Side-chain substitutions in a minibinder against a heavy-metal-associated domain

The target is a heavy-metal-associated domain-containing protein from Actinomycetes.

Target sequence: MCASCETGSAQTASAASESRQFSVAGMSCQPCATKVDTAVRAVAGVTDVRVDLSAGRITVAGNADENQIRAAVTDAGYRITTP

Starting minibinder sequence: SPYLRRRLKRAFRRLLRRRGKRVSEELINEFIDILANALRVMRRNYPRPSRAARRKIHYVIHFIADPLGREMKRVMTHEFKEELTDDFLRILYN

All structures and outcomes described here are computed rather than measured, with each design judged at its predicted interface.

The first candidate carries Ile34→Val in the binder's second helix and ranks about the same as the starting design, which remains the running best. Isoleucine lies against target Thr34 and Thr38, whereas the shorter valine reaches only Thr38. Binder Ala38 and Met42 also lose their contacts, at no evident cost.

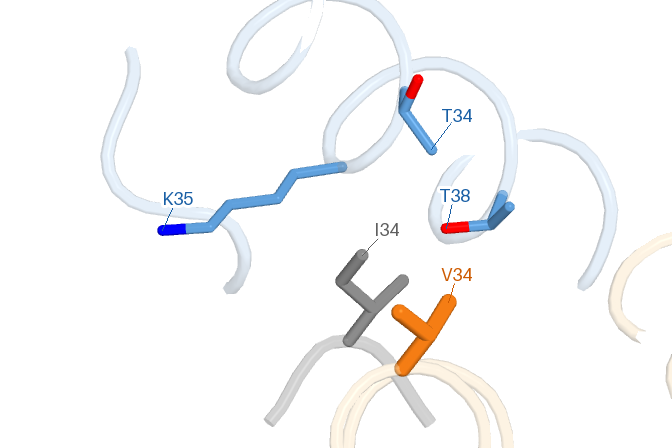
Ile34→Val, with the old side chain in gray, the new one in orange and target Thr34, Lys35 and Thr38 in blue. The close-ups each come from a single predicted structure, whose polar contacts are dashed; the text counts only contacts that most of the models share.

Val41→Met, in the same helix, is predicted to weaken binding greatly. Valine nestles among target Ala42, Val43 and Ala72, and the methionine variant cannot be placed reliably. This nonpolar patch may have too little room for a long side chain.

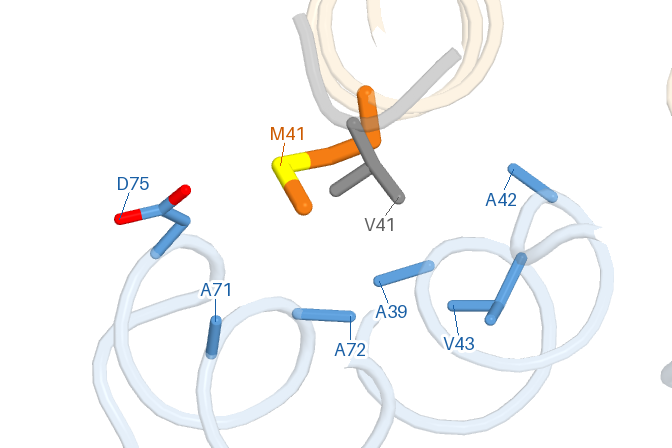
Val41→Met beside target Ala42, Val43 and Ala72.

With Phe63→Asp in the third helix, the design ranks far worse. The ring originally rests against target Arg41. Aspartate could in principle pair with that arginine, but no dependable complex emerges, suggesting that nonpolar packing matters more here than an opposite charge.

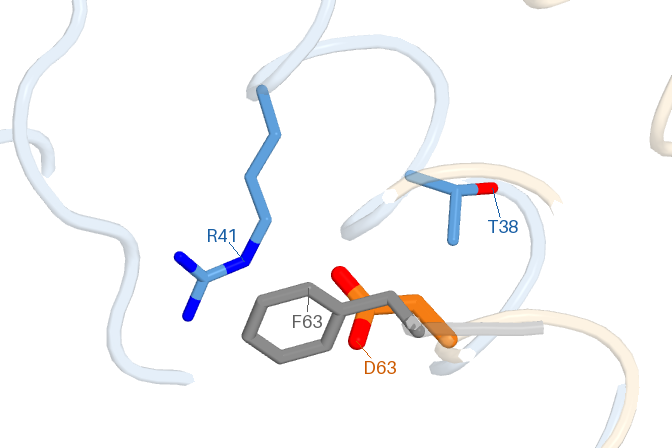
Phe63→Asp with target Thr38 and Arg41.

The Val41→Phe candidate is predicted to bind much worse. Valine's fit against target Ala42, Val43 and Ala72 gives way to an uncertain binding arrangement. Since a rigid ring and a flexible methionine both fare badly, size is the likely problem.

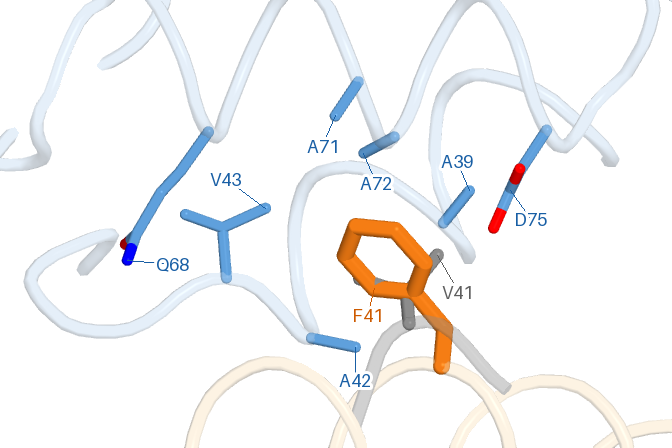
Val41→Phe among target Ala42, Val43, Gln68 and Ala72.

Arg44→Gln, in the second helix, ranks worse. Arginine forms a salt bridge with target Asp75, which neutral glutamine cannot reproduce. The lost charge is a plausible cause, although the variant's position is too uncertain for its contacts to be read.

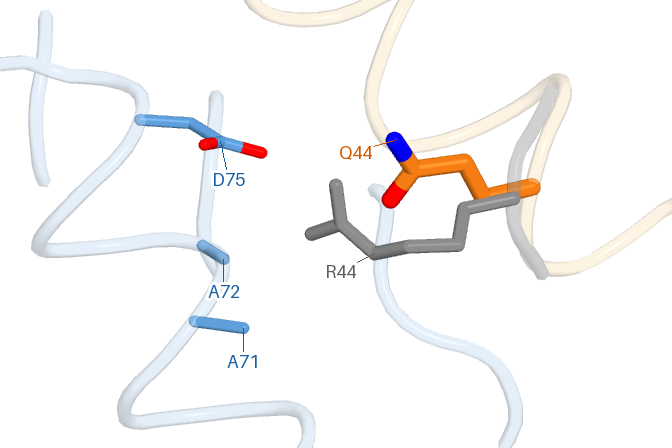
Arg44→Gln near target Ala71, Ala72 and Asp75.

On substituting Asn45→Tyr, the modelled interface deteriorates sharply. This second-helix asparagine touches target Val43 and hydrogen-bonds to the backbone of target Ala44. With tyrosine the binder finds no well-defined placement, perhaps because the ring cannot fit where a small amide approaches the backbone.

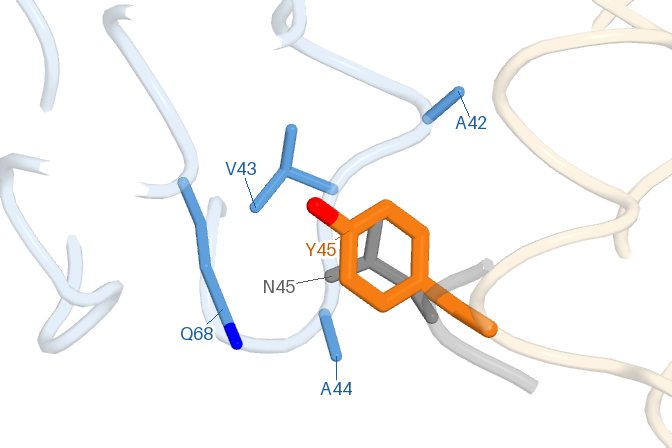
Asn45→Tyr with target Val43, Ala44 and Gln68.

Lys56→Glu reverses a charge in the third helix and ranks far worse. Lysine donates a hydrogen bond to the backbone of target Arg41 and lies against target Ala42. The variant yields no trustworthy geometry, but glutamate cannot donate that bond and would probably be repelled by carbonyl oxygens.

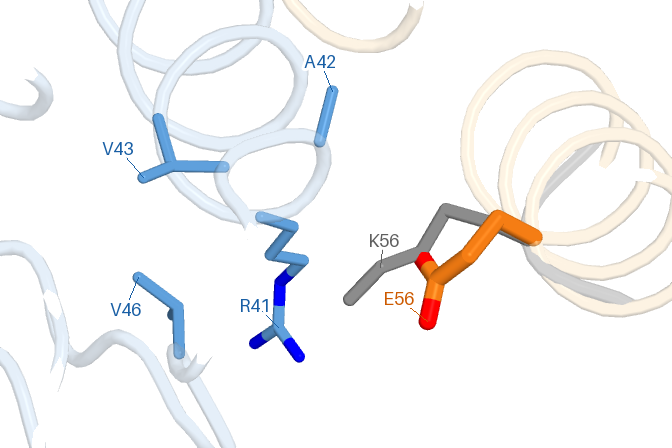
Lys56→Glu laid onto the earlier design's pose, with target Arg41, Ala42, Val43 and Val46.

Asn37→Arg, in the second helix, is predicted to weaken binding substantially. Asparagine sits against target Lys35, so arginine would bring extra bulk and a like charge to that spot. Either could be responsible, as the new complex is too uncertain to inspect.

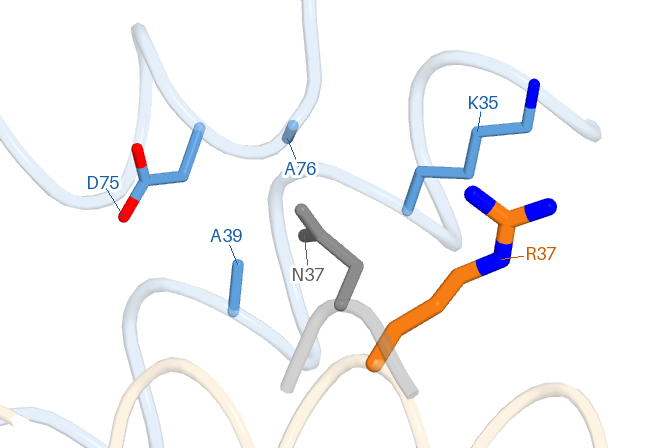
Asn37→Arg beside target Lys35, Ala39, Asp75 and Ala76.

With Met42→Ile, also in the second helix, the modelled interface improves greatly, and this candidate becomes the running best. Both side chains contact target Ala42, so a change of partner does not explain the gain. The branched, less flexible isoleucine may seat the helices more snugly. Consistent with this, binder Phe63 now also reaches target Asp37 and Thr38, and binder Lys56 adds hydrogen bonds to the backbone of target Val43 and Val46.

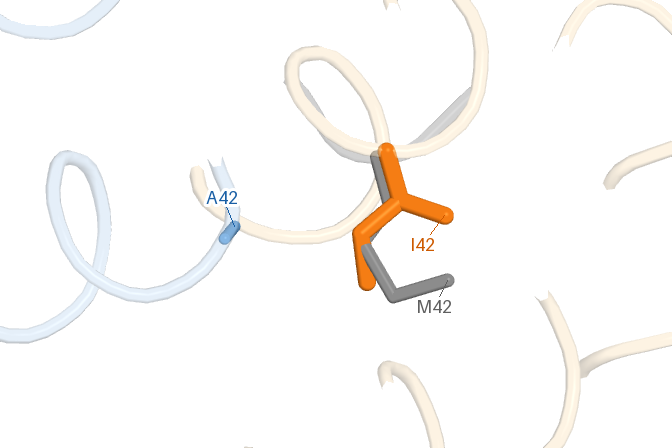
Met42→Ile against target Ala42.

Added to this Ile42 design, Ile34→Trp ranks far worse. Isoleucine's contact with target Thr38 is exchanged for contacts with target Pro31 and Thr34, while binder Asn45 loses a hydrogen bond to target Gln68. The large indole may shift the binder enough to disturb the other end of the interface.

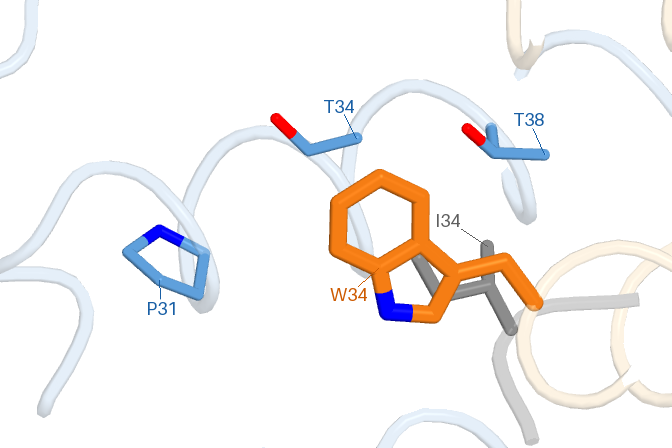
Ile34→Trp with target Pro31, Thr34 and Thr38.

Phe63→Val leaves predicted binding essentially unchanged and is not carried forward. Valine gives up the ring's contacts with target Asp37 and Thr38 but still meets Arg41. Taken with the aspartate result, this suggests that the position needs a nonpolar group, though not necessarily an aromatic one.

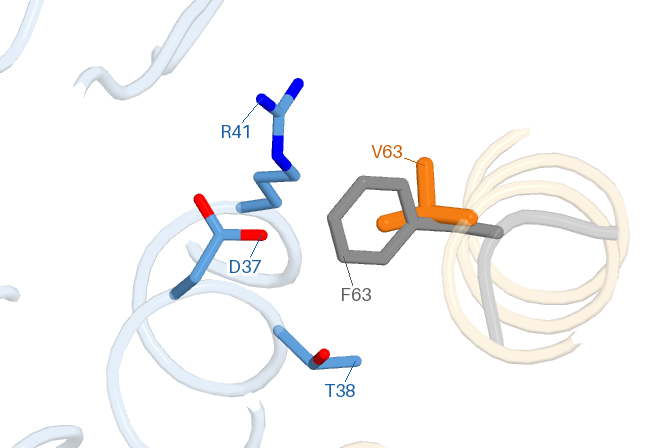
Phe63→Val beside target Asp37, Thr38 and Arg41.

Lys56→Arg is predicted to strengthen binding and joins Ile42 in the running best. Arginine keeps the hydrogen bonds to the backbone of target Arg41 and Val46 and the contact with Ala42, but drops the bond to Val43. Elsewhere, binder Val60 comes against target Arg41, and binder Pro67 against target Thr34. The benefit may lie in this added packing, with the guanidinium group still satisfying the backbone carbonyls.

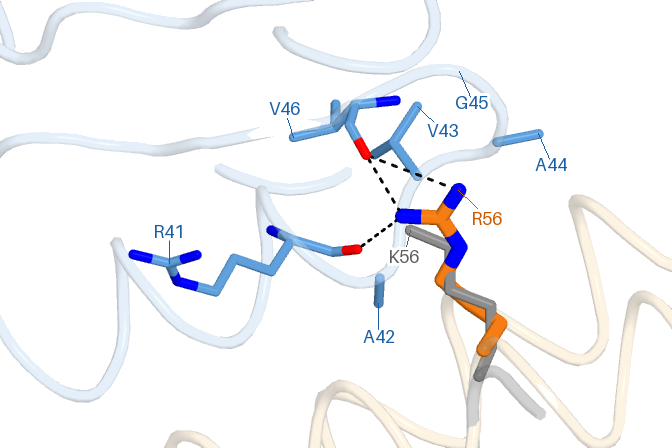
Lys56→Arg alongside the target segment from Arg41 to Val46.

The candidate bearing Arg44→Leu is predicted to bind much worse than the new running best. The salt bridge to target Asp75 disappears, and leucine makes no persistent contact in its place. As with glutamine, the result points to a need for a long, positively charged side chain.

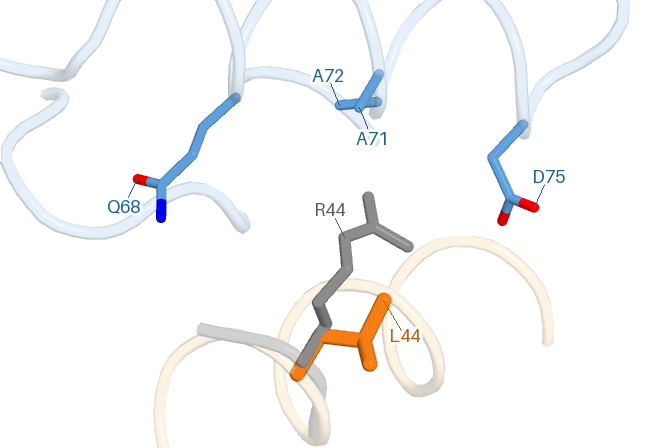
Arg44→Leu near target Gln68, Ala72 and Asp75.

Under Ile34→Thr the modelled interface deteriorates markedly. Threonine still touches target Thr38, but binder Ala38, Val60 and Pro67 lose their respective contacts with target Thr38, Arg41 and Thr34. Similarly sized valine is tolerated, albeit in the starting design, so the polar hydroxyl is a likelier cause than the shorter reach.

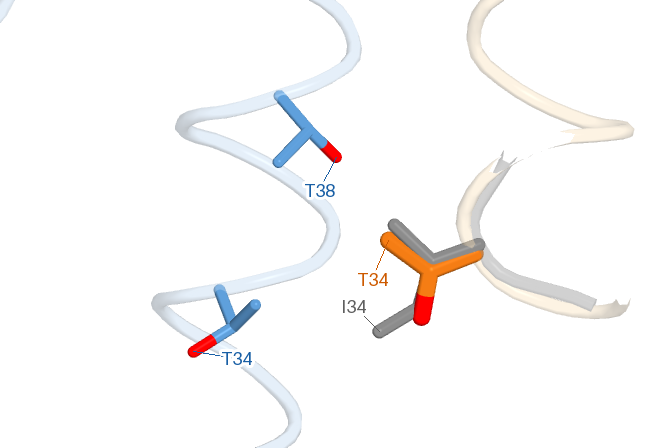
Ile34→Thr with target Thr34 and Thr38.

Ile64→Phe, in the third helix, ranks far worse. Where isoleucine meets only target Thr38, the ring spreads over Thr34, Asp37, Thr38 and Arg41, and binder Pro67 parts from target Thr34. Wider contact need not mean a better fit, and the ring may be propping the helices apart.

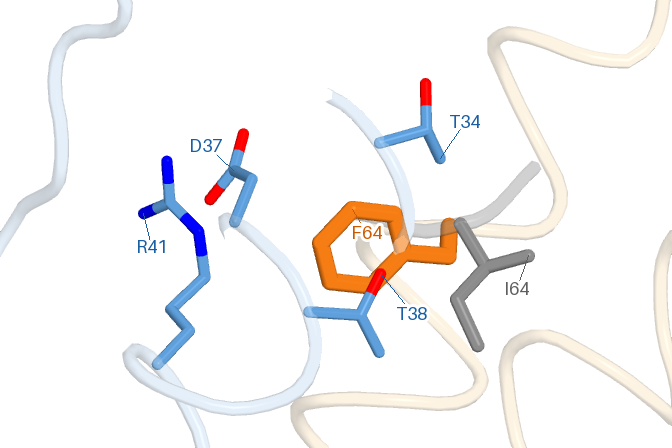
Ile64→Phe against target Thr34, Asp37, Thr38 and Arg41.

Arg40→Trp, in the second helix, is predicted to weaken binding. Both residues merely graze target Asp75, so the contacts offer no explanation. A loss of longer-range attraction to that aspartate is one possibility.

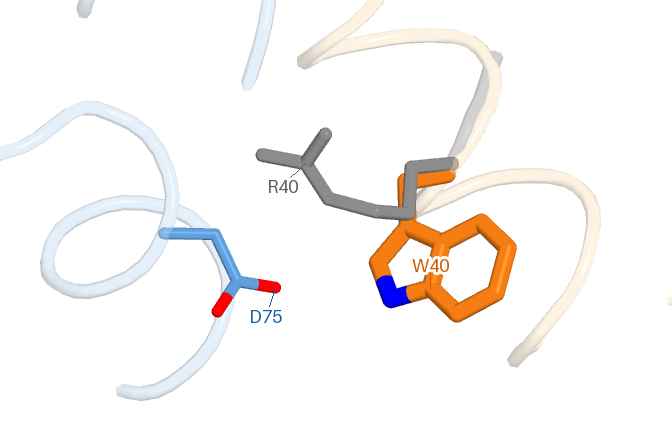
Arg40→Trp near target Asp75.

Tyr59→Met, in the third helix, ranks about level with the running best and is not kept. Methionine preserves the packing against target Arg41 but loses tyrosine's hydrogen bonds to that residue and to the backbone of target Thr47. Binder Ile34 moves from target Thr38 to Thr34, and binder Arg56 and Val60 no longer lean on target Ala42 and Arg41, respectively. The tyrosine's hydrogen bonds thus appear dispensable.

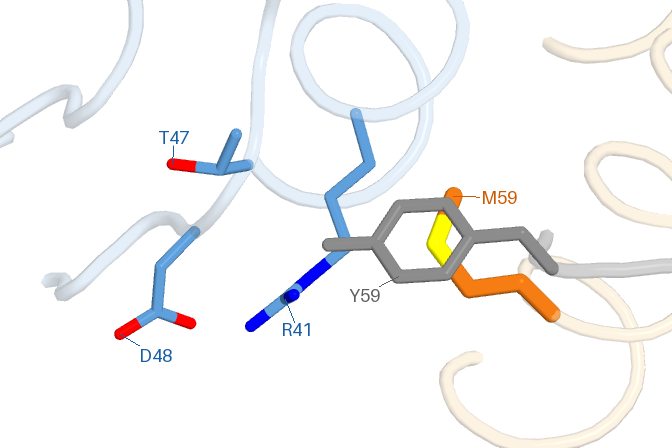
Tyr59→Met with target Arg41, Thr47 and Asp48.

With Asn37→Val the design is predicted to bind better, and the substitution is retained. In the running best, asparagine only brushes target Lys35, Ala39, Asp75 and Ala76. Valine settles against Lys35, Asp75 and Ala76, and binder Val41 gains a contact with target Asp75. A compact nonpolar group probably suits the carbon portions of these residues, without the bulk and charge of arginine.

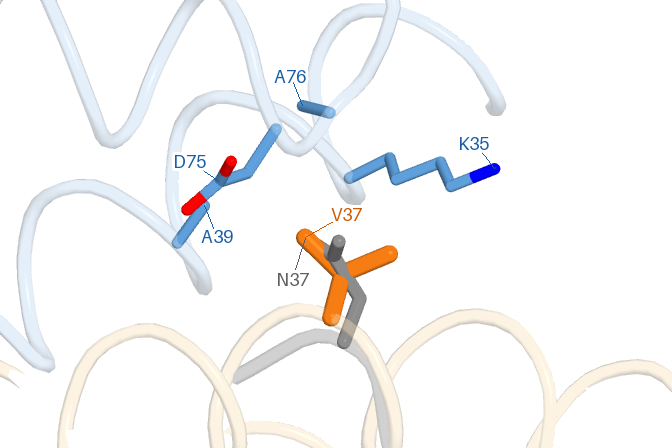
Asn37→Val among target Lys35, Ala39, Asp75 and Ala76.

The best design overall combines Asn37→Val + Met42→Ile + Lys56→Arg. It ranks far better than the starting design, and its interface is predicted with confidence.

Final sequence: SPYLRRRLKRAFRRLLRRRGKRVSEELINEFIDILAVALRVIRRNYPRPSRAARRRIHYVIHFIADPLGREMKRVMTHEFKEELTDDFLRILYN

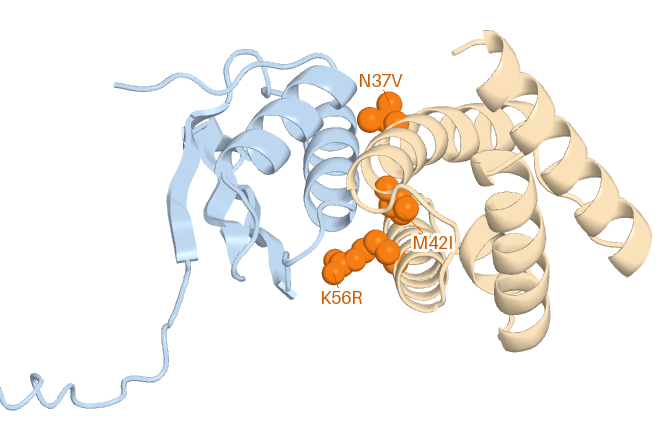
The whole final complex, with the target in pale blue, the binder in pale orange and the side chains that differ from the start as orange spheres.

The predictions favor a binder that lays compact nonpolar side chains on the target's helical face around Thr38, Ala42, Ala72 and Ala76. Binder Ile34, Val37, Ala38, Val41 and Ile42 supply these from the second helix, and Val60 and Ile64 from the third. Branched aliphatic residues are preferred at binder positions 37 and 42. Binder positions 59 and 63 cover target Arg41 and are more permissive, accepting methionine and valine, respectively, in separate candidates.

Around this core, the favored polar groups on the binder are Arg44 for the salt bridge to target Asp75, Asn45 for hydrogen bonds to target Gln68 and the Ala44 backbone, and Arg56 for the backbone of target Arg41 and Val46. The predictions disfavor bulky replacements at binder positions 34, 37, 41, 45 and 64, a polar threonine at 34, acidic residues at 56 and 63, and uncharged replacements for the arginines at 40 and 44.